# Mutating an antibody Fv against an ArnR1-like protein

The target is an ArnR1-like winged helix-turn-helix domain-containing protein from Nitrososphaerota.

Target sequence: MKYRSRTDITAQILEAANGGCTKAKIMYRTFLSYVQLRHYFVLLVEKDLLEYDGATQTYKTTDKGHRFIQAYNQIGGFIAARQERRGQQYQRAFKTR

Starting Fv, numbered sequentially along each chain: VH: QVQLQQSGADLVRPGASVKLSCTASGFLIINNVMHWVKQRPEQGLEWIGRIDPGDGSTKYAPKFQDKATLTADTSSNTAYLQLSSLTSEDTAVYYCGRNALLISWGQGTTLTVSS VL: DIVMTQSQKLMSTSVGDRVSITCKASQIADGSLAWYQQKPGQSPKPLIYLADERHTGVPDRFTGSGSGTDFTLTINNVQSDDLADYFCLQLIQTPLTFGAGTKLELK

In silico complex, binder last:
Amino acid sequence: MKYRSRTDITAQILEAANGGCTKAKIMYRTFLSYVQLRHYFVLLVEKDLLEYDGATQTYKTTDKGHRFIQAYNQIGGFIAARQERRGQQYQRAFKTR
Amino acid sequence: QVQLQQSGADLVRPGASVKLSCTASGFLIINNVMHWVKQRPEQGLEWIGRIDPGDGSTKYAPKFQDKATLTADTSSNTAYLQLSSLTSEDTAVYYCGRNALLISWGQGTTLTVSS
Amino acid sequence: DIVMTQSQKLMSTSVGDRVSITCKASQIADGSLAWYQQKPGQSPKPLIYLADERHTGVPDRFTGSGSGTDFTLTINNVQSDDLADYFCLQLIQTPLTFGAGTKLELK
């Protein structure tokens, strides 16, 4: 299983939190342990990429977080082999080690 | 080893400005968020704000928005807190901190504002 | 702003005792809470982050617990070296806010 960089995991969390999402659902979508996710939440909230809404108990990707995702996808597009193996590229991008 | 070395104690007059420094060793501030905290004996700890030296963005507590200016110089690995229009209420110990997953504090800078 | 309340300003104890220091957040903090120890003339020293994770080098007699709005720092087998002020801090929303502190002293 291929490992994920901190940048890859950040993008996955921010994508999962788009529009607002509970911690449990983000954890399920990103395949992170509870401890790992809590550490990322502190980091991402501190960087203003993610925000917490106490009333709904959800995390939501900020405007800055969306710009991060756009930049991340542009960089991924440059280095990914996009020829006839697009489906394999999506599978590889979501694998972890 | 991670260390945050702050500038020395300062005695200033009301109405002046001061710029306090916090130099990091053992990590690069461009990869971290730097925080500033004010402490007075009877008022406890108050968060002033934070700066992300990587993109220059800042956030301030509302109380300090017109008092404090946070800057950083990544080439010298140093964060700065500038305080303007000093009054006796600004007499305090000021700490810088690395916050993220690893929390480190500087030794503090004592600022005395006296007429 | 999230208000952090430490209802006990002063706690008296004896060496060997178990002490619990509480911190209540005015809103759910989702476990983004830290504890600090401060001795006179020193900067704060991190003890606990994420409500229940000890910082490197902190003895295991210090434990953090709690969730939602109610958090506790427990010191088992209190030592004379543990006499200090203890502060909680919420990290979930700006402005970041500290509790007013709890001073631990010997009887």
């Amino acid at each position: 299983m291929k490992y994920r960089s901190r940048t890859d995991i950040t993008a996955q969390i921010l994508e999962a939190a788009n529009g607002g999402c509970t911690k449990a659902k983000i954890m399920y979508r990103t395949f992170l342990s509870y401890v790992q996710l809590r550490h990322y939440f502190v980091l991402l909230v501190e960087k203003d990429l993610l925000e917490y809404d106490g009333a709904t108990q959800t995390y939501k990707t900020t405007d800055k977080g969306h710009r991060f995702i756009q930049a991340y996808n542009q960089i991924g597009g440059f280095i990914a082999a996009r020829q006839e193996r697009r489906g394999q590229q999506y599978q590889r991008a979501f694998k972890t080690r | 080893q991670v260390q945050l070395q702050q500038s020395g104690a300062d005695l200033v007059r009301p109405g002046a400005s001061v710029k306090l420094s916090c130099t990091a060793s053992g990590f690069l501030i461009i990869n971290n968020v730097m925080h500033w905290v004010k402490q007075r004996p009877e008022q406890g700890l108050e968060w002033i704000g934070r700066i992300d030296p990587g993109d220059g963005s800042t956030k301030y507590a509302p109380k300090f928005q017109d008092k404090a200016t946070l800057t950083a110089d990544t080439s010298s690995n140093t964060a700065y807190l500038q305080l303007s229009s000093l009054t006796s209420e600004d007499t305090a110990v000021y700490y810088c901190g690395r916050n993220a997953l690893l929390i480190s504090w500087g030794q503090g800078t004592t600022l005395t504002v006296s007429s | 702003d999230i208000v952090m309340t430490q209802s006990q300003k002063l706690m008296s104890t004896s060496v060997g005792d178990r002490v619990s220091i509480t911190c209540k957040a005015s809103q759910i903090a989702d476990g983004s809470l830290a504890w600090y120890q401060q001795k006179p003339g020193q900067s704060p020293k991190p003890l606990i982050y994420l409500a229940d994770e000890r910082h490197t080098g902190v003895p295991d007699r210090f434990t953090g617990s709690g969730s939602g709005t109610d958090f506790t720092l427990t010191i088992n087998n209190v030592q004379s070296d543990d006499l200090a002020d203890y502060f909680c801090l919420q990290l979930i929303q700006t402005p970041l806010t500290f509790g007013a502190g709890t001073k631990l002293e010997l009887k």

All structures and binding outcomes here are computed predictions rather than laboratory measurements.

## Round 1: Heavy-chain S57T

Heavy-chain S57, in CDR-H2, only grazes target K64. With threonine there, predicted binding is essentially unchanged, and the starting design remains the reference, the best design so far. T57 brushes target D48 and K64, so its extra methyl group probably finds little to hold.

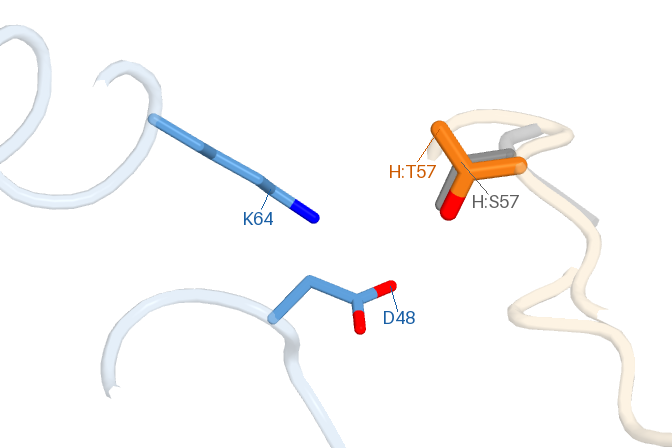
Heavy-chain S57T near target D48 and K64, with the old side chain in gray, the new one in orange and target residues in blue. Dashes in these pictures mark polar contacts in a single prediction; the text follows the consensus of the predictions, so the two can differ.

## Round 2: Heavy-chain R50D

Heavy-chain R50, in CDR-H2, hydrogen-bonds to the backbone of target V45, lies against target E46 and forms a salt bridge with target D48. The mutant is predicted to bind far more weakly and is dropped. The complex cannot be modelled reliably, but a short, negative side chain would likely miss that backbone and repel both acids.

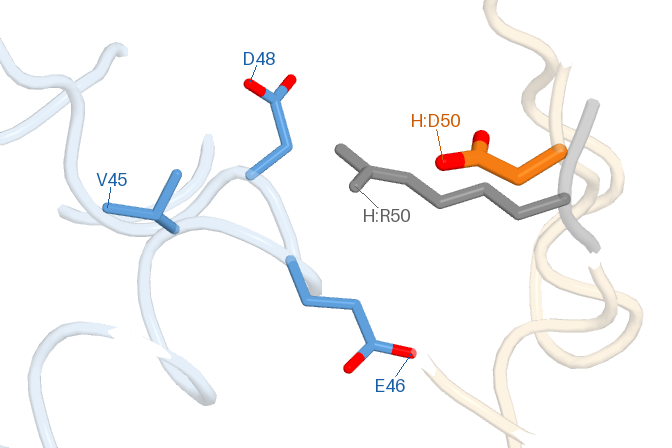
Heavy-chain R50D with target V45, E46 and D48.

## Round 3: Light-chain L96N

Light-chain L96, in CDR-L3, has no consistent contact with the target. The mutation is predicted to boost binding, and this design becomes the reference.

N96 makes no consistent contact either, but other light-chain residues adjust. Q27 meets target G54, D30 gains a backbone hydrogen bond to target Y34, and I92 reaches target F41, while Q93 loses its bond to the backbone of target Y52. The benefit may be indirect, arising from how the loops sit.

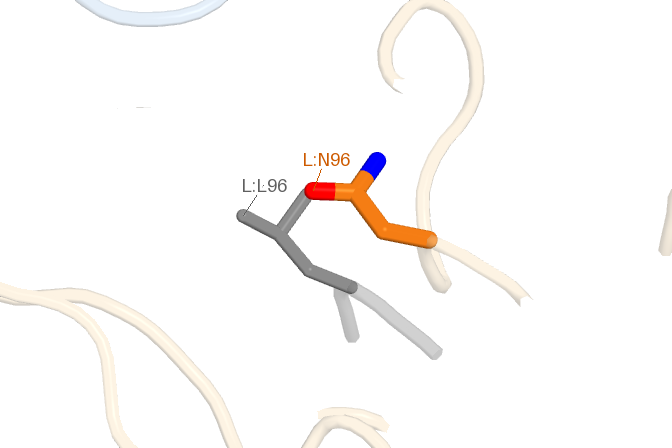
Light-chain L96N, with no target residue close enough to draw.

## Round 4: Heavy-chain L28S, light-chain G31D and I92V

Heavy-chain L28, in CDR-H1, stays clear of the target. Light-chain G31, in CDR-L1, skims target Y34, and light-chain I92, in CDR-L3, rests against target F41, V45, Y52 and Y59. The combination comes out behind in the prediction and is discarded.

Light-chain D31 gains salt bridges to target K23 and R38 and a hydrogen bond to target Y34. However, the smaller light-chain V92 lets go of F41 and V45, and the new contacts of light-chain Q27 and D30 from round 3 disappear. No single mutation can be blamed, but added salt bridges clearly do not guarantee a better prediction.

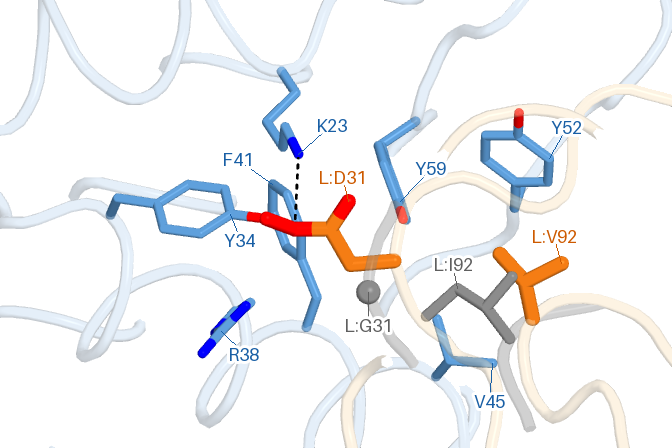
Light-chain I92V and G31D with target K23, Y34, R38, F41, V45, Y52 and Y59.

## Round 5: Heavy-chain A100E

Heavy-chain A100, in CDR-H3, sits against target E46 and makes a backbone hydrogen bond to it. Glutamate is predicted to be harmful, so alanine stays. E100 keeps the bond and reaches target V42, but places its negative charge beside that of E46. Repulsion probably outweighs the added contact.

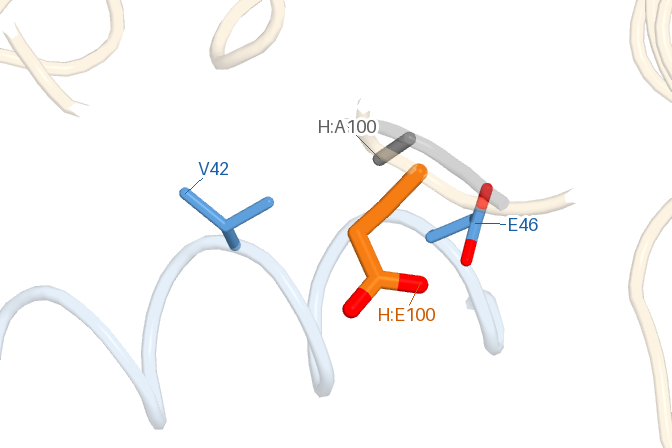
Heavy-chain A100E with target V42 and E46.

## Round 6: Heavy-chain D52L and A100K, light-chain I92L

Heavy-chain D52, in CDR-H2, forms a salt bridge with target K47. Heavy-chain A100 contacts target E46, and light-chain I92 lies on the hydrophobic patch around target F41. Together the mutations are predicted to diminish binding, and none is kept.

Heavy-chain L52 touches K47 but cannot pair with its charge, and heavy-chain K100 forms no salt bridge with E46. Light-chain L92 retains only target Y52 and Y59. Heavy-chain H35 and R50 also lose their hydrogen bonds around E46, so a disrupted polar network is a plausible cause.

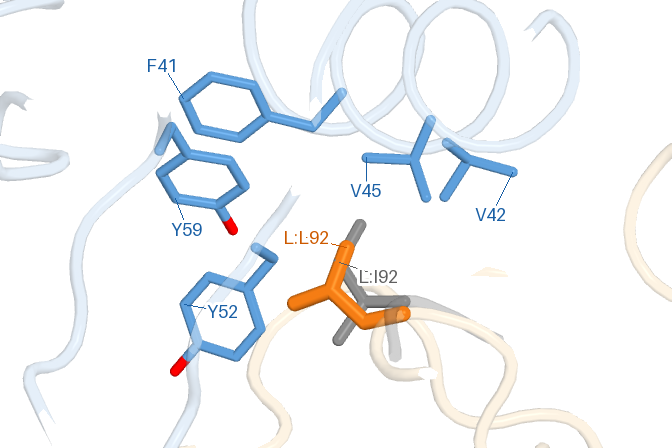
Light-chain I92L with target F41, V42, V45, Y52 and Y59.

## Round 7: Light-chain D52K

Light-chain D52, in CDR-L2, makes a salt bridge with target R38. The lysine version is predicted to bind more weakly, leaving the reference in place. K52 finds no lasting partner, and neighbouring light-chain E53 loses its links to target R38 and H39. A positive charge facing the arginine probably unsettles both positions.

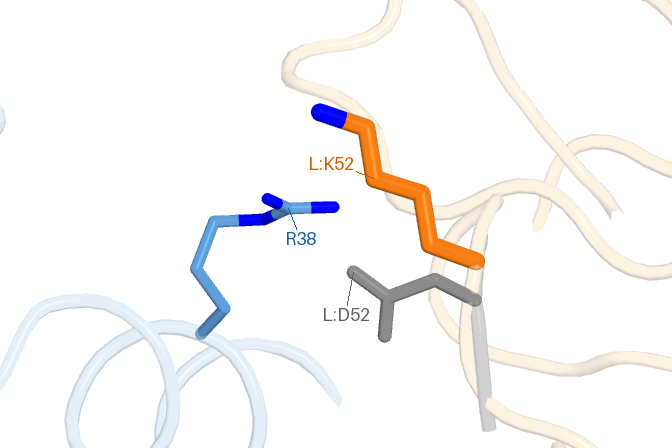
Light-chain D52K with target R38.

## Round 8: Heavy-chain L28I and N99M, light-chain A29F

Neither heavy-chain L28 nor light-chain A29, in CDR-L1, regularly touches the target. Heavy-chain N99, in CDR-H3, just reaches target E46. This design comes out ahead in the prediction, and all three mutations enter the reference.

Light-chain F29 now rests against target Y52, while the heavy-chain replacements engage the target no more than before. Contact between the aromatic rings could explain the gain, despite some lost CDR-L1 contacts, but F29 is not tested alone.

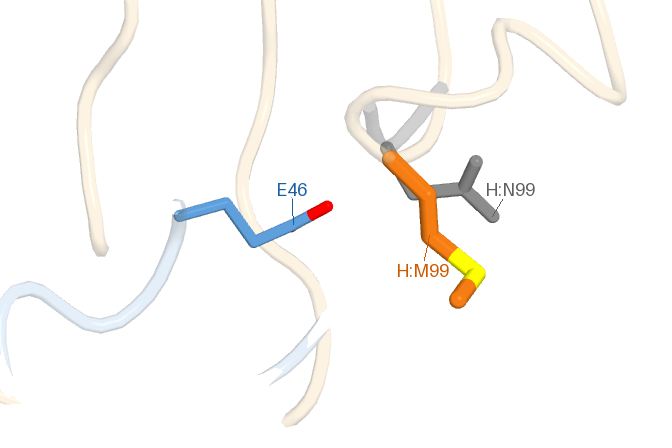
Heavy-chain N99M with target E46.

## Round 9: Light-chain L50V

Light-chain L50, in CDR-L2, leans on target R38 and H39 in a helix. The prediction puts valine behind, and leucine is retained. V50 touches R38 and makes a backbone hydrogen bond to it, but loses H39. The shorter side chain seems unable to span both.

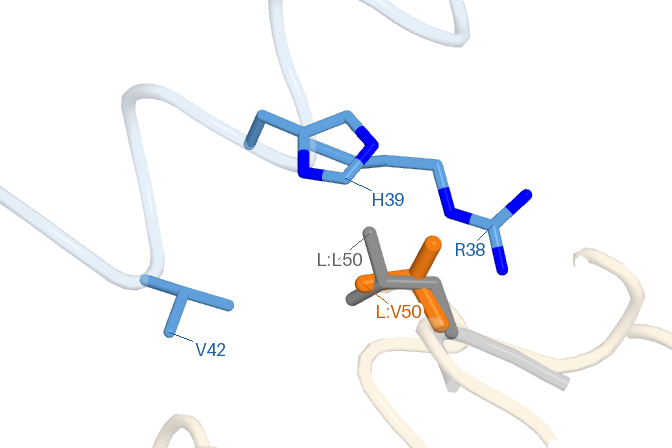
Light-chain L50V with target R38, H39 and V42.

## Round 10: Heavy-chain L101S, light-chain L50V and I92M

Heavy-chain L101, in CDR-H3, contacts target V42. Light-chain L50 covers target R38 and H39, and light-chain I92 touches target F41, V42, V45, Y52 and Y59. The set is predicted to be harmful and is rejected.

Heavy-chain S101 loses hold of the target, light-chain V50 again misses H39, and light-chain M92 gives up Y59. Reduced hydrophobic contact is a likely reason, although L50V is already unfavorable alone and the others' share is unknown.

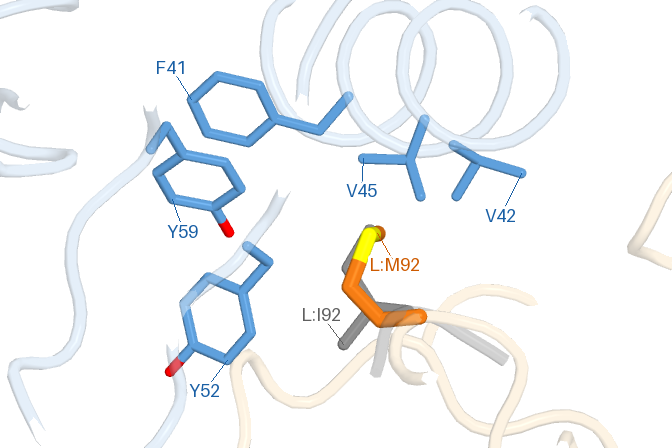
Light-chain I92M with target F41, V42, V45, Y52 and Y59.

## Round 11: Light-chain D30I

Light-chain D30, in CDR-L1, makes a backbone hydrogen bond to target Y34, touches target Y52 and hydrogen-bonds to target Y59. Isoleucine is predicted to be harmless but no real gain, so the reference stands. I30 instead nestles among target K23, Y34, L37, R38 and F41. Nonpolar contact apparently makes up for the lost hydrogen bonds.

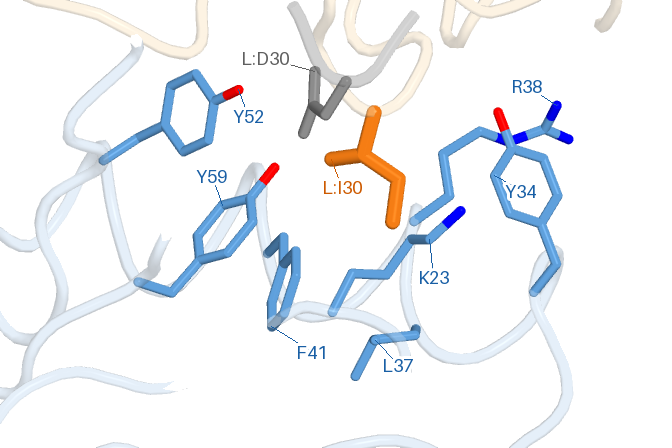
Light-chain D30I with target K23, Y34, L37, R38, F41, Y52 and Y59.

## Round 12: Heavy-chain V33I and S57E, light-chain D30N

Heavy-chain V33, in CDR-H1, lies against target E46, and heavy-chain S57 skims target K64. Light-chain D30 contacts target Y34, Y52 and Y59. The triple mutant falls far behind in the prediction and is set aside.

Its placement is too uncertain for contacts to explain the result. Crowding at E46, or a new acid near target D48, might contribute. Loss of the charge at light-chain 30 seems insufficient, since isoleucine is tolerated there.

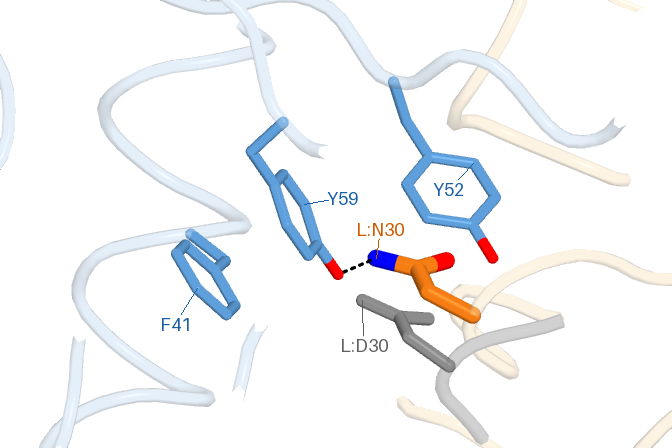
Light-chain D30N with target F41, Y52 and Y59.

## Round 13: Light-chain Q27N, D52Q and E53W

Light-chain Q27, in CDR-L1, brushes target G54 and A55. Light-chain D52 and E53 both form salt bridges with target R38, and E53 also hydrogen-bonds to target H39. These mutations are predicted to diminish binding sharply and are not carried forward.

Only glancing contacts remain: light-chain N27 with G54, Q52 with R38, and W53 with target V35. Stripping both acidic partners from R38 is the likeliest cause, though the effects cannot be separated.

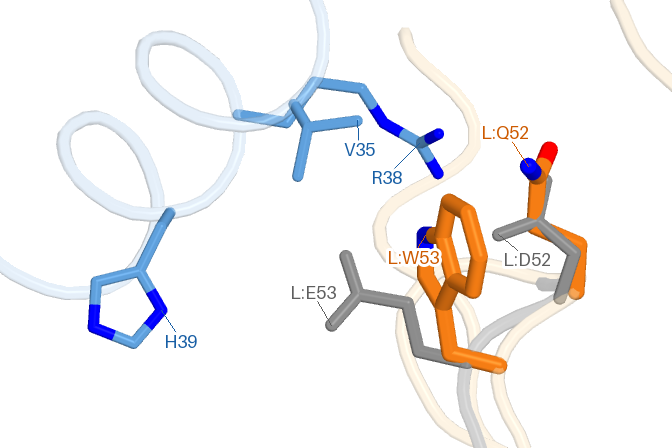
Light-chain E53W and D52Q with target V35, R38 and H39.

## Round 14: Heavy-chain R50H, D52E and D55E

In CDR-H2, heavy-chain R50 hydrogen-bonds to the backbone of target V45 and E46. Heavy-chain D52 pairs with target K47 and K64, and heavy-chain D55 with K64. The result is predicted to bind much more weakly, and the reference holds.

No dependable binding arrangement emerges. Histidine lacks arginine's reach and is usually uncharged, while the longer glutamates may misplace their charges. Any of these could be responsible.

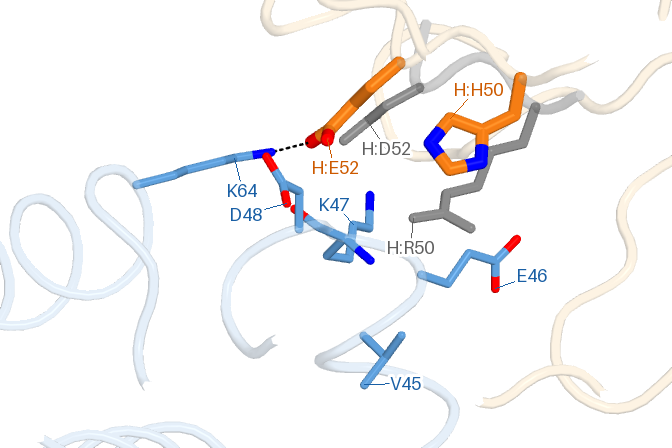
Heavy-chain D52E and R50H with target V45, E46, K47, D48 and K64.

## Round 15: Heavy-chain M34L and I103D, light-chain D30E

Heavy-chain M34, in CDR-H1, and heavy-chain I103, in CDR-H3, have no regular target contact. Light-chain D30 touches target Y34, Y52 and Y59. The new design is predicted to bind more tightly and takes over as the reference, with all three mutations.

Light-chain E30 forms a salt bridge with target K23 and lies against Y34. Light-chain I28 and Q93 regain hydrogen bonds involving the backbone at target Y52, while heavy-chain A100 loses target E46. Glutamate's reach may help, but the heavy-chain mutations could act indirectly despite remaining out of contact.

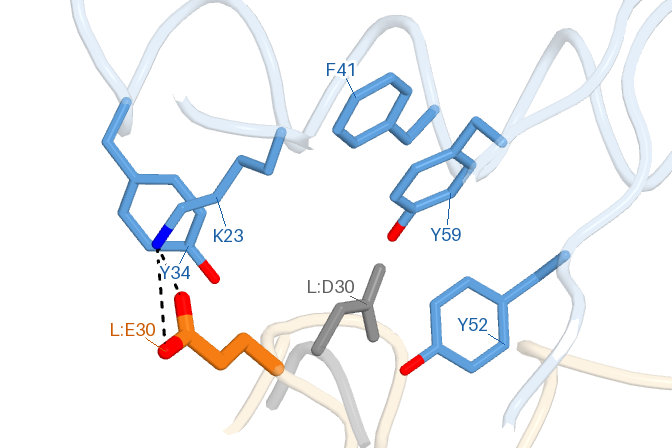
Light-chain D30E with target K23, Y34, F41, Y52 and Y59.

## Round 16: Light-chain E53Y

Light-chain E53 forms a salt bridge with target R38. Tyrosine comes out about level in the prediction and is not adopted. Y53 trades the bridge for contact with target H39, and light-chain L50 gains a backbone hydrogen bond to R38. With light-chain D52 still present, this second acid appears replaceable.

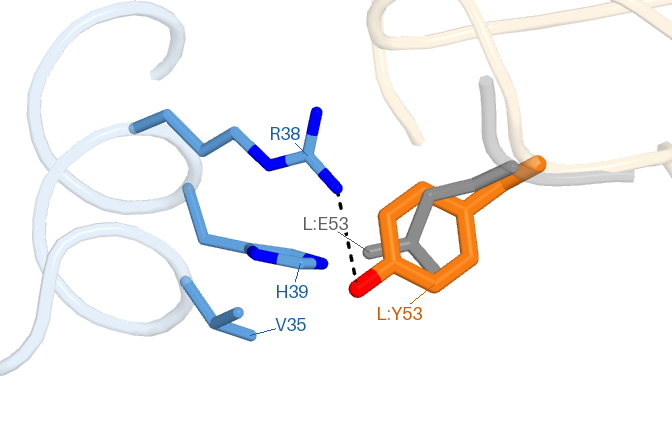
Light-chain E53Y with target V35, R38 and H39.

## The resulting design

The best design is the round 15 reference, which is predicted to bind far more tightly than the start and has a confidently modelled interface. It carries heavy-chain L28I, M34L, N99M and I103D, and light-chain A29F, D30E and L96N.

Final sequences: VH: QVQLQQSGADLVRPGASVKLSCTASGFIIINNVLHWVKQRPEQGLEWIGRIDPGDGSTKYAPKFQDKATLTADTSSNTAYLQLSSLTSEDTAVYYCGRMALLDSWGQGTTLTVSS VL: DIVMTQSQKLMSTSVGDRVSITCKASQIFEGSLAWYQQKPGQSPKPLIYLADERHTGVPDRFTGSGSGTDFTLTINNVQSDDLADYFCLQLIQTPNTFGAGTKLELK

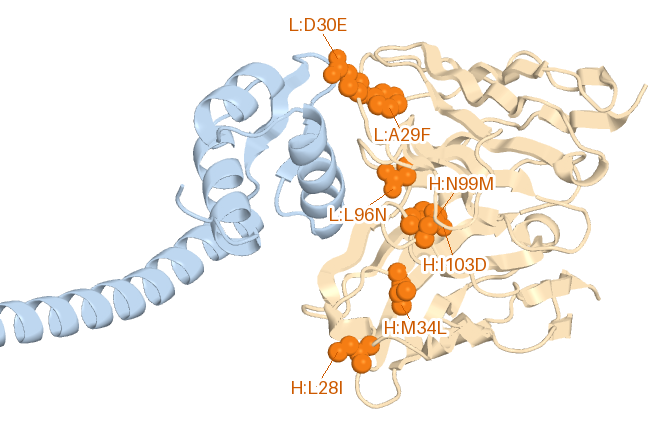
The final complex, with the target in pale blue, the binder in pale orange and side chains that differ from the start as orange spheres.

## What the predictions favor

At the target's stretch from V45 to D48 and nearby K64, the predictions favor a well-matched polar network. Heavy-chain R50 supplies a long, positive hydrogen-bond donor, H35 bonds to target E46, and K59 pairs with target D48. The aspartates at heavy-chain 52 and 55 meet the target's lysines.

Along the target helix from R38 to L43, they favor leucines at light-chain 50 and heavy-chain 101, small alanine at heavy-chain 100, and an acid at light-chain 52 facing R38. Light-chain 53 accepts glutamate or tyrosine.

Around target Y52 and Y59, the preferred design offers hydrophobic light-chain F29 and I92, with E30 reaching target K23, although the evidence for these comes from combined mutations. Away from direct contact, asparagine is favored over leucine at light-chain 96.

The predictions argue against acids beside target E46, a positive charge facing target R38, removing both of that arginine's acidic partners, and shortening heavy-chain R50 or light-chain L50.